# Reshaping a minibinder against archaeal ribosomal protein eL8

Target, large ribosomal subunit protein eL8: MPSYVKFDVSEDLEDQTFEAVETARATGELRIGTNEVTKAVERRNAELVVIAEDVEPPEIVMHLPAICEEKDIPFTFVGKKDDLGRACGIDVYAASVAISEAGDAEDMIEEITDKVKTLKTTE

Starting minibinder, 86 residues: SPEEEADEAFFERVMQEKVPPKLPEGGGGPPTPEQLAEAEARAKLVQGARIDQALEARFAKLSPEQRLKAAARYLRVSRELDRRAR

Co-folded model of the target and the binder:
């Protein structure tokens, strides 16, 4: 029920999001952690922002949806920060991640972007 | 104000604190250049995520009102440090 979670993400969309992160890690570039994500968004150097739904306290990430909208950068959610860290290939959790260079994930990111645009208009 | 100064000092320290590279444990002899480069790259990736952990720990001690103020200060410090780095 965190206020910063702006729409409900299906398990399929979440799985697709993890695949995109893993692919960008291998073939593109990630910015890992909320400070890195914030900088990437402010510089307009992010193609997709992924935010964990279980961040406590939520104030750590609650600015991200707003600045992403301001910069016209798509964002989505995944259920657990532990899983997000694992998708990034690190042994600690990550509250948020930005894909700064898609690499082979370009088509996946486009598809995710289309889905989240639909979710924002129907919630 | 002392609260504002304390928050800003914490955020500046955490955002600039570096994670030391982890080299292979129990290995004989000194690390290779490839092992050093890999350890440094991993430390850099982990550094961003470790800031999340530090922020969560700091914010957990604050009241809801203090968390909102600290979040605004965090964003301001992040922007200032980024501006200085460019």
């Amino acid at each position: 029920m965190p206020s910063y979670v702006k729409f409900d993400v299906s398990e399929d969309l979440e799985d697709q999001t993890f695949e995109a992160v893993e692919t960008a890690r291998a073939t593109g570039e990630l910015r890992i952690g909320t400070n890195e994500v914030t900088k990437a968004v402010e510089r307009r150097n992010a193609e997709l922002v992924v935010i964990a739904e279980d961040v406590e306290p939520p104030e750590i990430v609650m600015h991200l949806p707003a600045i992403c909208e301001e910069k016209d950068i798509p964002f989505t959610f995944v259920g657990k920060k532990d899983d997000l860290g694992r998708a990034c290939g690190i042994d600690v959790y990550a509250a948020s991640v930005a894909i700064s260079e898609a690499g082979d994930a370009e088509d996946m990111i486009e598809e995710i972007t289309d889905k989240v645009k639909t979710l924002k208009t129907t919630e | 104000s002392p609260e504002e100064e304390a928050d800003e000092a914490f955020f500046e320290r955490v955002m600039q604190e570096k994670v030391p590279p982890k080299l292979p444990e129990g290995g004989g002899g000194p690390p290779t250049p490839e092992q050093l480069a890999e350890a440094e790259a991993r430390a850099k990736l982990v550094q961003g995520a470790r800031i999340d952990q530090a922020l969560e720990a700091r914010f957990a001690k604050l009241s809801p009102e203090q968390r909102l103020k600290a979040a605004a200060r965090y964003l301001r410090v992040s922007r200032e440090l980024d501006r200085r780095a460019r």

The site on the target combines a helical face carrying T34, N35, K39, E42 and R43, a neighbouring stretch from E56 to H63, and a loop running through I90, Y93 and A95. Binder helix 2 lies along that loop, with its D52 hydrogen-bonded to the backbone of target T34 and A95. Binder helix 3 runs from target P57 and E59 toward E42 and R43, while helix 1 touches target N35.

Every structure and binding outcome here is a prediction, with no experimental measurement behind it. Each mutant is built on the working design, the best so far, and compared with it.

## G48A + D52S + E56R

Predicted affinity decreases sharply with G48A + D52S + E56R. Binder S52 loses aspartate's hydrogen bonds to target T34 and A95. Binder R56 still contacts target I60 and Y93 but gives up the salt bridge to K81, and other packing along helix 2 falls away. Losing the carboxylates is a plausible cause, though no swap is isolated.

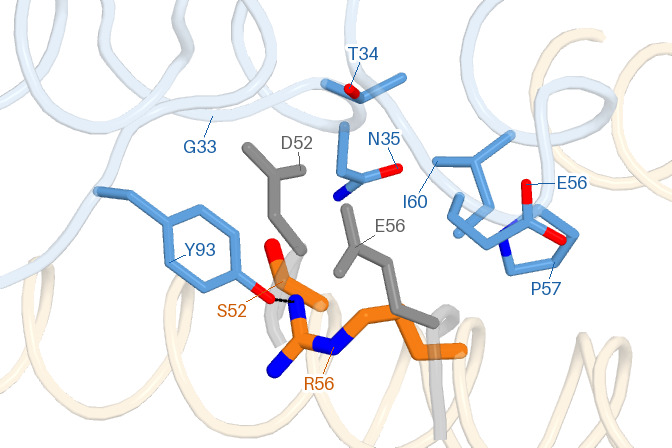
E56R and D52S near target T34, I60 and Y93, with old side chains gray, new ones orange and target residues blue. Only one of the repeated predictions is pictured each time, with dashes for its possible hydrogen bonds; the text counts only contacts that most of the models share.

## L55M + R58Y

The L55M + R58Y mutant comes out ahead in the prediction and becomes the working design. On helix 2, M55 rests against target I60 as leucine did, while position 58 has no stable target contact before or after. Flexible methionine may fit I60 better, but the contacts do not show which swap helps.

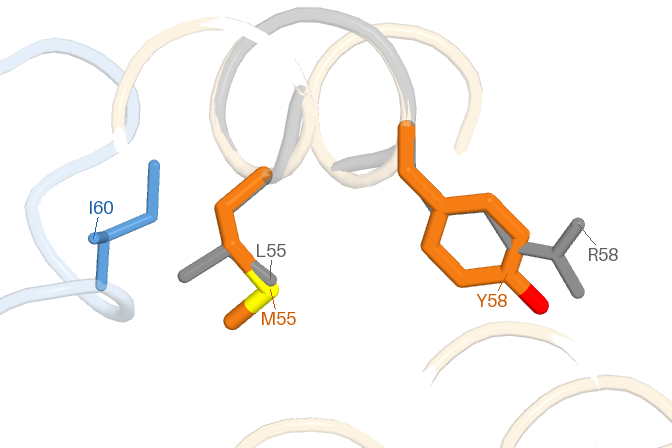
L55M and R58Y, shown with target I60.

## G48S + D52H + R79V

G48S + D52H + R79V underperforms in silico. Binder H52 contacts target I60 and Y93 in place of aspartate's hydrogen bonds to T34 and A95. On helix 3, V79 still touches target E42 but cannot form arginine's salt bridge, and binder S48 only grazes the target, as glycine did. Either polar loss could explain the decline.

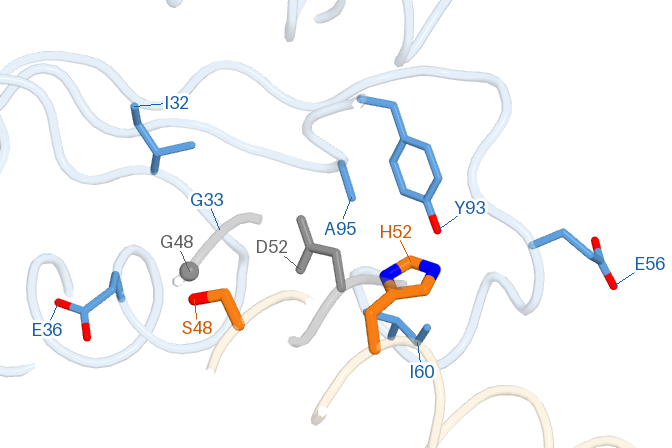
D52H and G48S among target I32, G33, I60, Y93 and A95.

## Q53F

With Q53F, predicted affinity decreases. Both glutamine and phenylalanine reach from helix 2 to target V92 and Y93, so the ring finds no new partner. It may be too rigid or bulky for this spot on the loop, although the contacts give no clear reason.

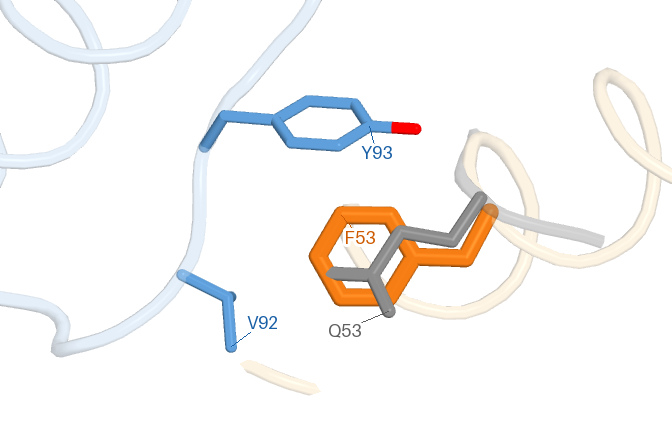
Q53F beside target V92 and Y93.

## V46T + D52E

The V46T + D52E mutant comes out far behind in the prediction. The more polar binder T46 loses valine's contact with target I90. Binder E52 still hydrogen-bonds to target T34 and the A95 backbone, but loses the T34 backbone bond and the packing against G33. The extra methylene may misplace the carboxylate, and the lost hydrophobic contact may add to the cost.

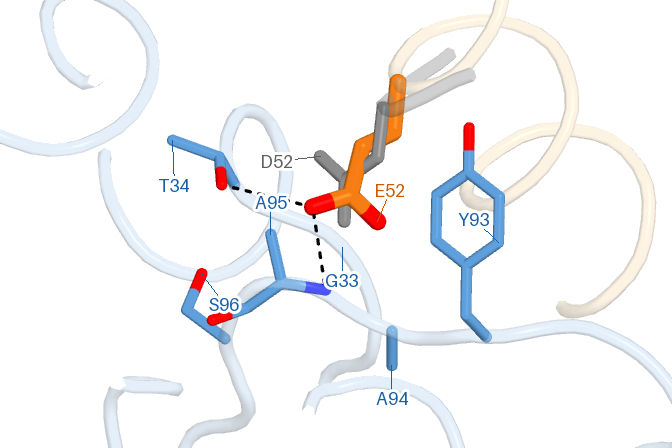
D52E with target G33, T34, A94 and A95.

## A49K + R67V + A71G

A49K + R67V + A71G underperforms by a wide margin in silico. The mutant cannot be placed reliably on the target, so its contacts are unknown. In the working design, A49 skims target I32 and the loop around Y93, R67 lies against target P57 and E59, and A71 touches target E59. Crowding by lysine, valine's shorter reach and a helix loosened by glycine are all possible causes.

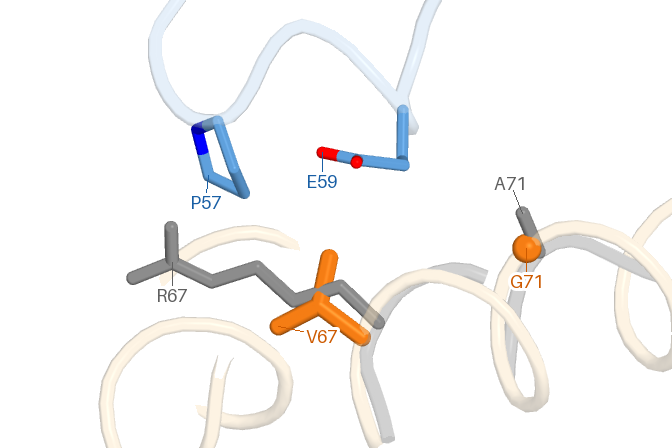
R67V and A71G, shown with target P57 and E59.

## M15F

The M15F swap comes out behind in the prediction. This helix 1 position still touches target N35, but binder I51 no longer does. The stiff ring may disturb how the binder helices gather around that asparagine.

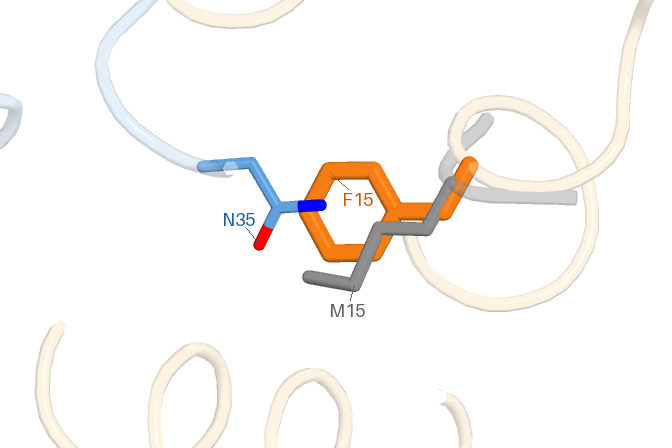
M15F next to target N35.

## Q53M + R67F

For Q53M + R67F, predicted affinity decreases steeply. Both positions keep their partners: target V92 and Y93 for M53, and target P57 and E59 for F67. Elsewhere, binder M55 leaves target I60, and binder R42 comes near the like-charged target R25. Removing a positive charge beside the acidic target E59 may hurt, but that effect cannot be separated from Q53M.

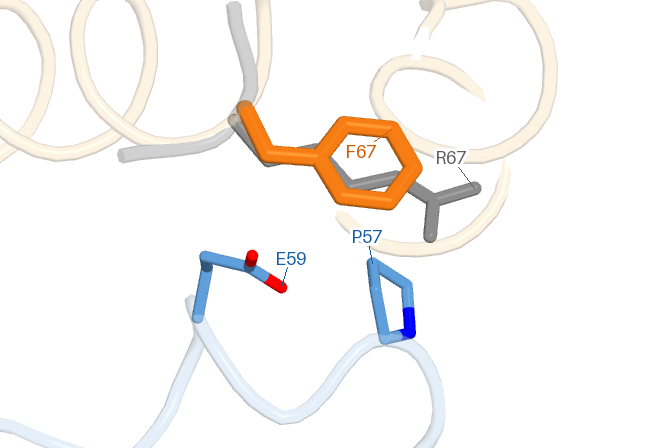
R67F beside target P57 and E59.

## G48A + Y74Q

G48A + Y74Q comes out level in the prediction and is not carried forward. Binder A48 brushes the same residues as glycine. On helix 3, Q74 gives up tyrosine's hydrogen bond to target N35 and its packing against H63, which suggests that those contacts bring little net benefit.

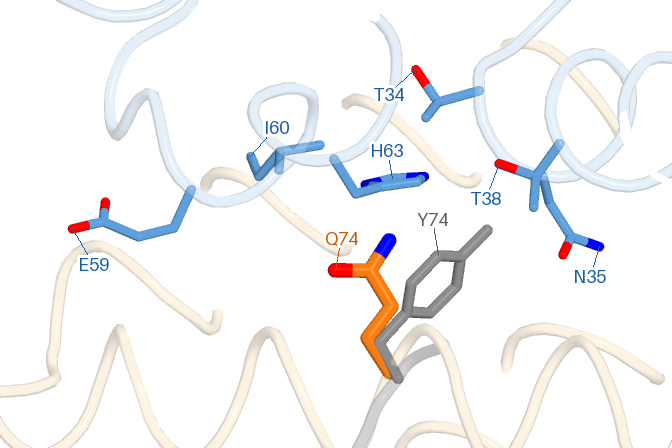
Y74Q near target N35, E59, I60 and H63.

## L45A

Predicted affinity increases with L45A, and the swap joins the working design. Alanine on helix 2 meets target I32 just as leucine did. A methyl group seems sufficient here, and alanine suits a helix, but the unchanged contacts do not explain the gain.

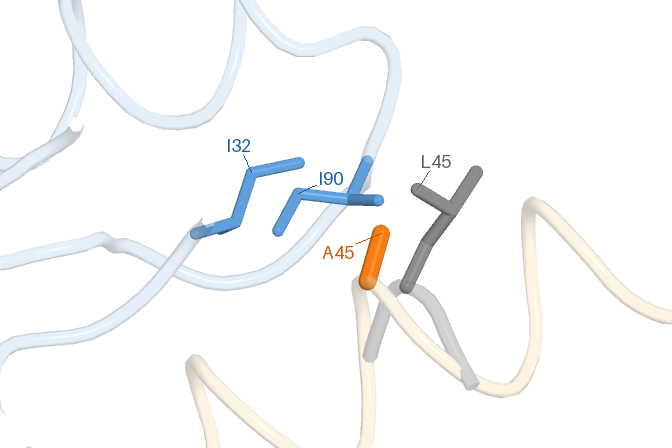
L45A with target I32 and I90.

## E38R

E38R leaves predicted affinity about the same, and the working design stays as it is. Neither side chain at this helix 2 position holds a contact with the target, which probably explains why reversing the charge matters so little.

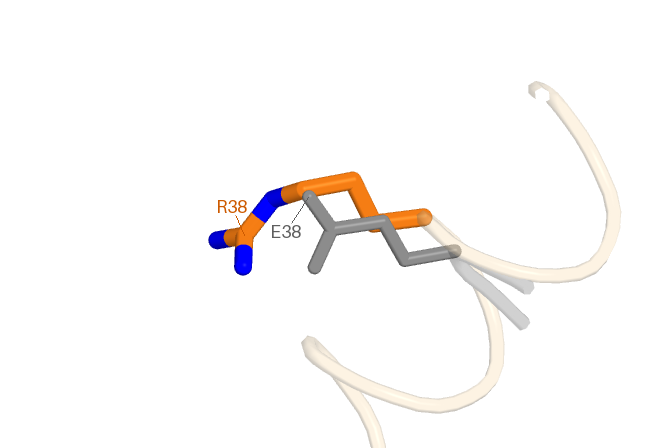
E38R, with no target residue close enough to draw.

## Q66E + S78W

The Q66E + S78W mutant underperforms heavily in silico. On helix 3, position 66 stays clear of the target, while W78 trades serine's hydrogen bond to target N35 for packing against T38, K39 and E42. Binder M15 loses target N35, and binder D82 loses target K39. The large indole may push these neighbours away, though Q66E could also contribute.

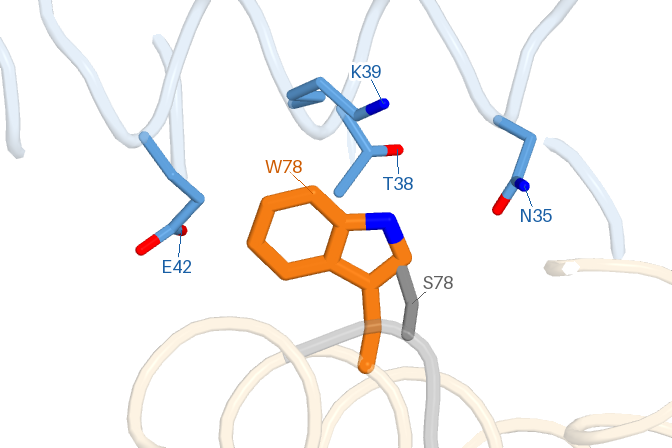
S78W among target N35, T38, K39 and E42.

## E12R

E12R performs on a par with the working design in silico and is set aside. This helix 1 position makes no lasting target contact as glutamate or as arginine, so its charge alone appears unimportant.

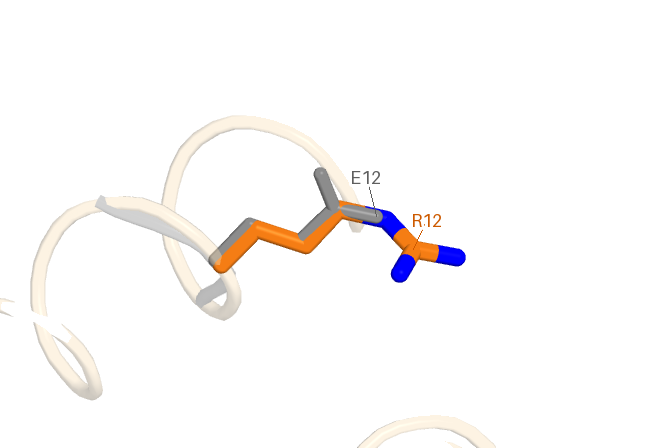
E12R, with no target residue within drawing distance.

## E56L + L68Q

With E56L + L68Q, predicted affinity is essentially unchanged, and neither swap is kept. Binder L56 loses the salt bridge to target K81 and the hydrogen bond to Y93, yet packs against both residues and I60. Binder Q68 lets go of target M62. Nonpolar packing at position 56 may make up for the polar bonds, unless the swaps simply offset each other.

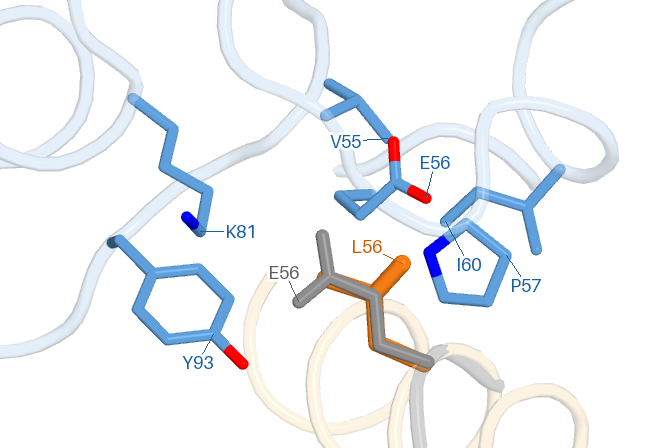
E56L near target I60, K81 and Y93.

## E56D + R67M

E56D + R67M comes out well behind in the prediction. The shorter binder D56 keeps the bonds to target K81 and Y93 but no longer packs against target E56 or Y93. Binder M67 stays on target P57 and E59 without arginine's charge. Set beside the leucine mutant, this hints that packing matters at position 56, although losing R67 could equally account for the drop.

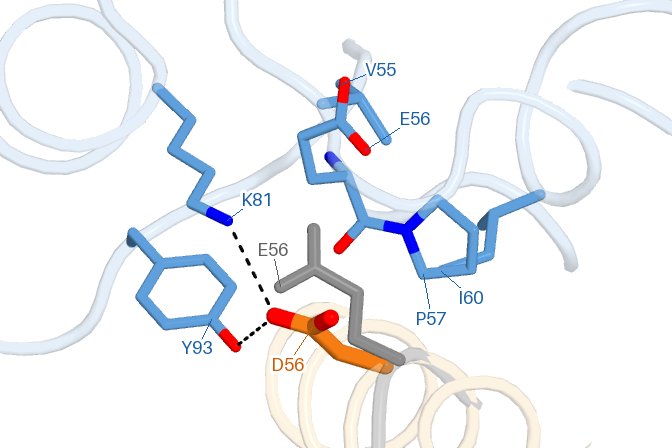
E56D with target E56, K81 and Y93.

## D52E + L75E

Predicted affinity decreases greatly for D52E + L75E. Here binder E52 retains aspartate's hydrogen bonds, and E75 on helix 3 adds one to target H63. However, binder M15 and I51 lose target N35, and binder M55 loses target I60. Accommodating the longer E52 may shift nearby packing, or a charge at position 75 may be costly to shield from water.

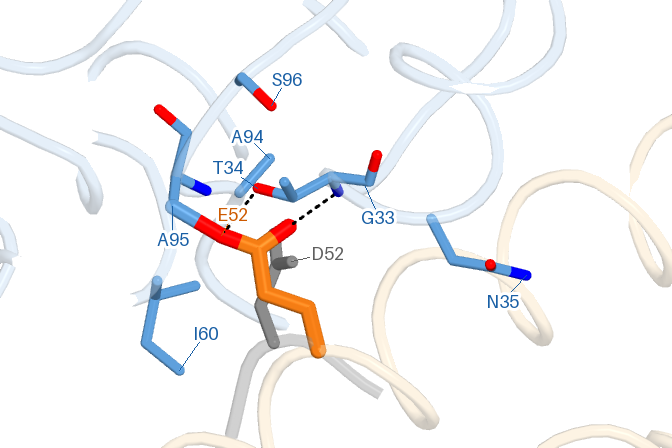
D52E among target G33, T34, N35, I60 and A95.

## E12R + E38R + Y74I

The E12R + E38R + Y74I mutant outperforms the working design in silico and replaces it. None of the new side chains makes a stable target contact, so tyrosine's interactions with target N35 and H63 disappear. Binder R79 gains packing against target E42. Each arginine swap is neutral alone, which points to Y74I, perhaps through better seating of helix 3, but a combined effect remains possible.

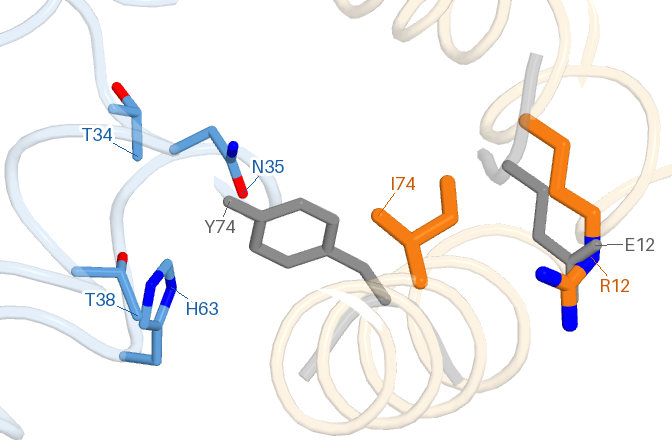
Y74I and E12R, shown with target T34, N35, T38 and H63.

## M15S + E56Y + D82Y

M15S + E56Y + D82Y falls far behind in the prediction. Binder Y56 lies against target E56 and P57, having left I60, K81 and Y93. On helix 3, Y82 keeps target K39 but loses the salt bridge to R43. Binder position 15 only grazes target N35 either way, so the tyrosines are the likelier causes, though neither is isolated.

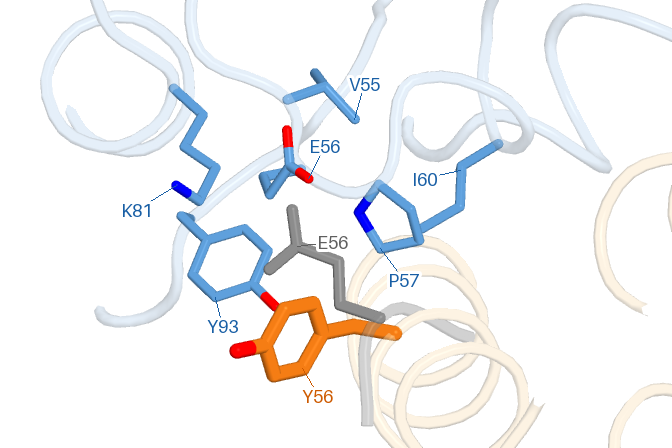
E56Y near target E56, P57, I60, K81 and Y93.

## The final design

The best design carries E12R + E38R + L45A + L55M + R58Y + Y74I. It comes out far ahead of the start in the prediction, and its interface is modelled with confidence.

Final sequence: SPEEEADEAFFRRVMQEKVPPKLPEGGGGPPTPEQLARAEARAKAVQGARIDQAMEAYFAKLSPEQRLKAAARILRVSRELDRRAR

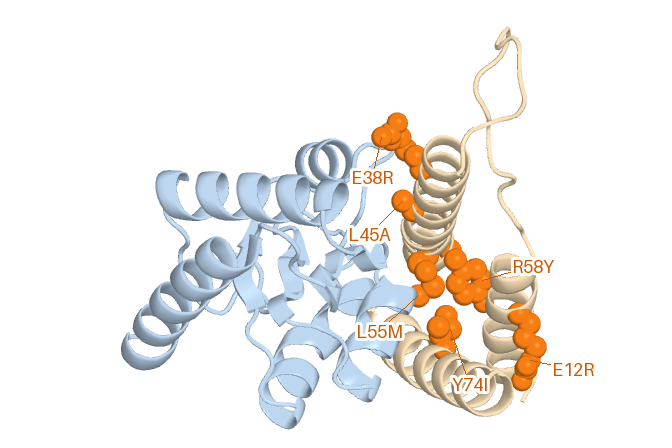
The whole final complex, with the target pale blue, the binder pale orange and side chains that differ from the start as orange spheres.

## What this target wants from a binder

On helix 2, the predictions favor aspartate at position 52, where a short carboxylate can accept hydrogen bonds from the backbone of target T34 and A95. Mutants with serine, histidine or even glutamate there all fall behind, though each carries other swaps. Binder position 56 appears to need a side chain that packs against target Y93 and is compatible with K81. Glutamate serves and leucine seems tolerated, while arginine, aspartate and tyrosine occur only in losing combinations.

Around these positions, the favored design uses modest side chains: A45 on target I32, V46 on target I90, Q53 on target V92 and Y93, and M55 on target I60. Its F59, never varied, covers target P57, E59 and I60.

On helix 3, the predictions favor complementary charges, with R67 beside target E59, R79 paired with target E42 and D82 with target R43, along with a small polar S78 for target N35. This evidence also comes from combined swaps. Binder position 74 needs no direct contact, and positions 12 and 38 accept either charge.

The main thing to avoid is added aromatic bulk at existing contacts. Phenylalanine at binder position 15 or 53 lowers predicted affinity by itself, and mutants with new rings at 56, 67, 78 or 82 fall far behind in silico, even when the ring reaches new target residues.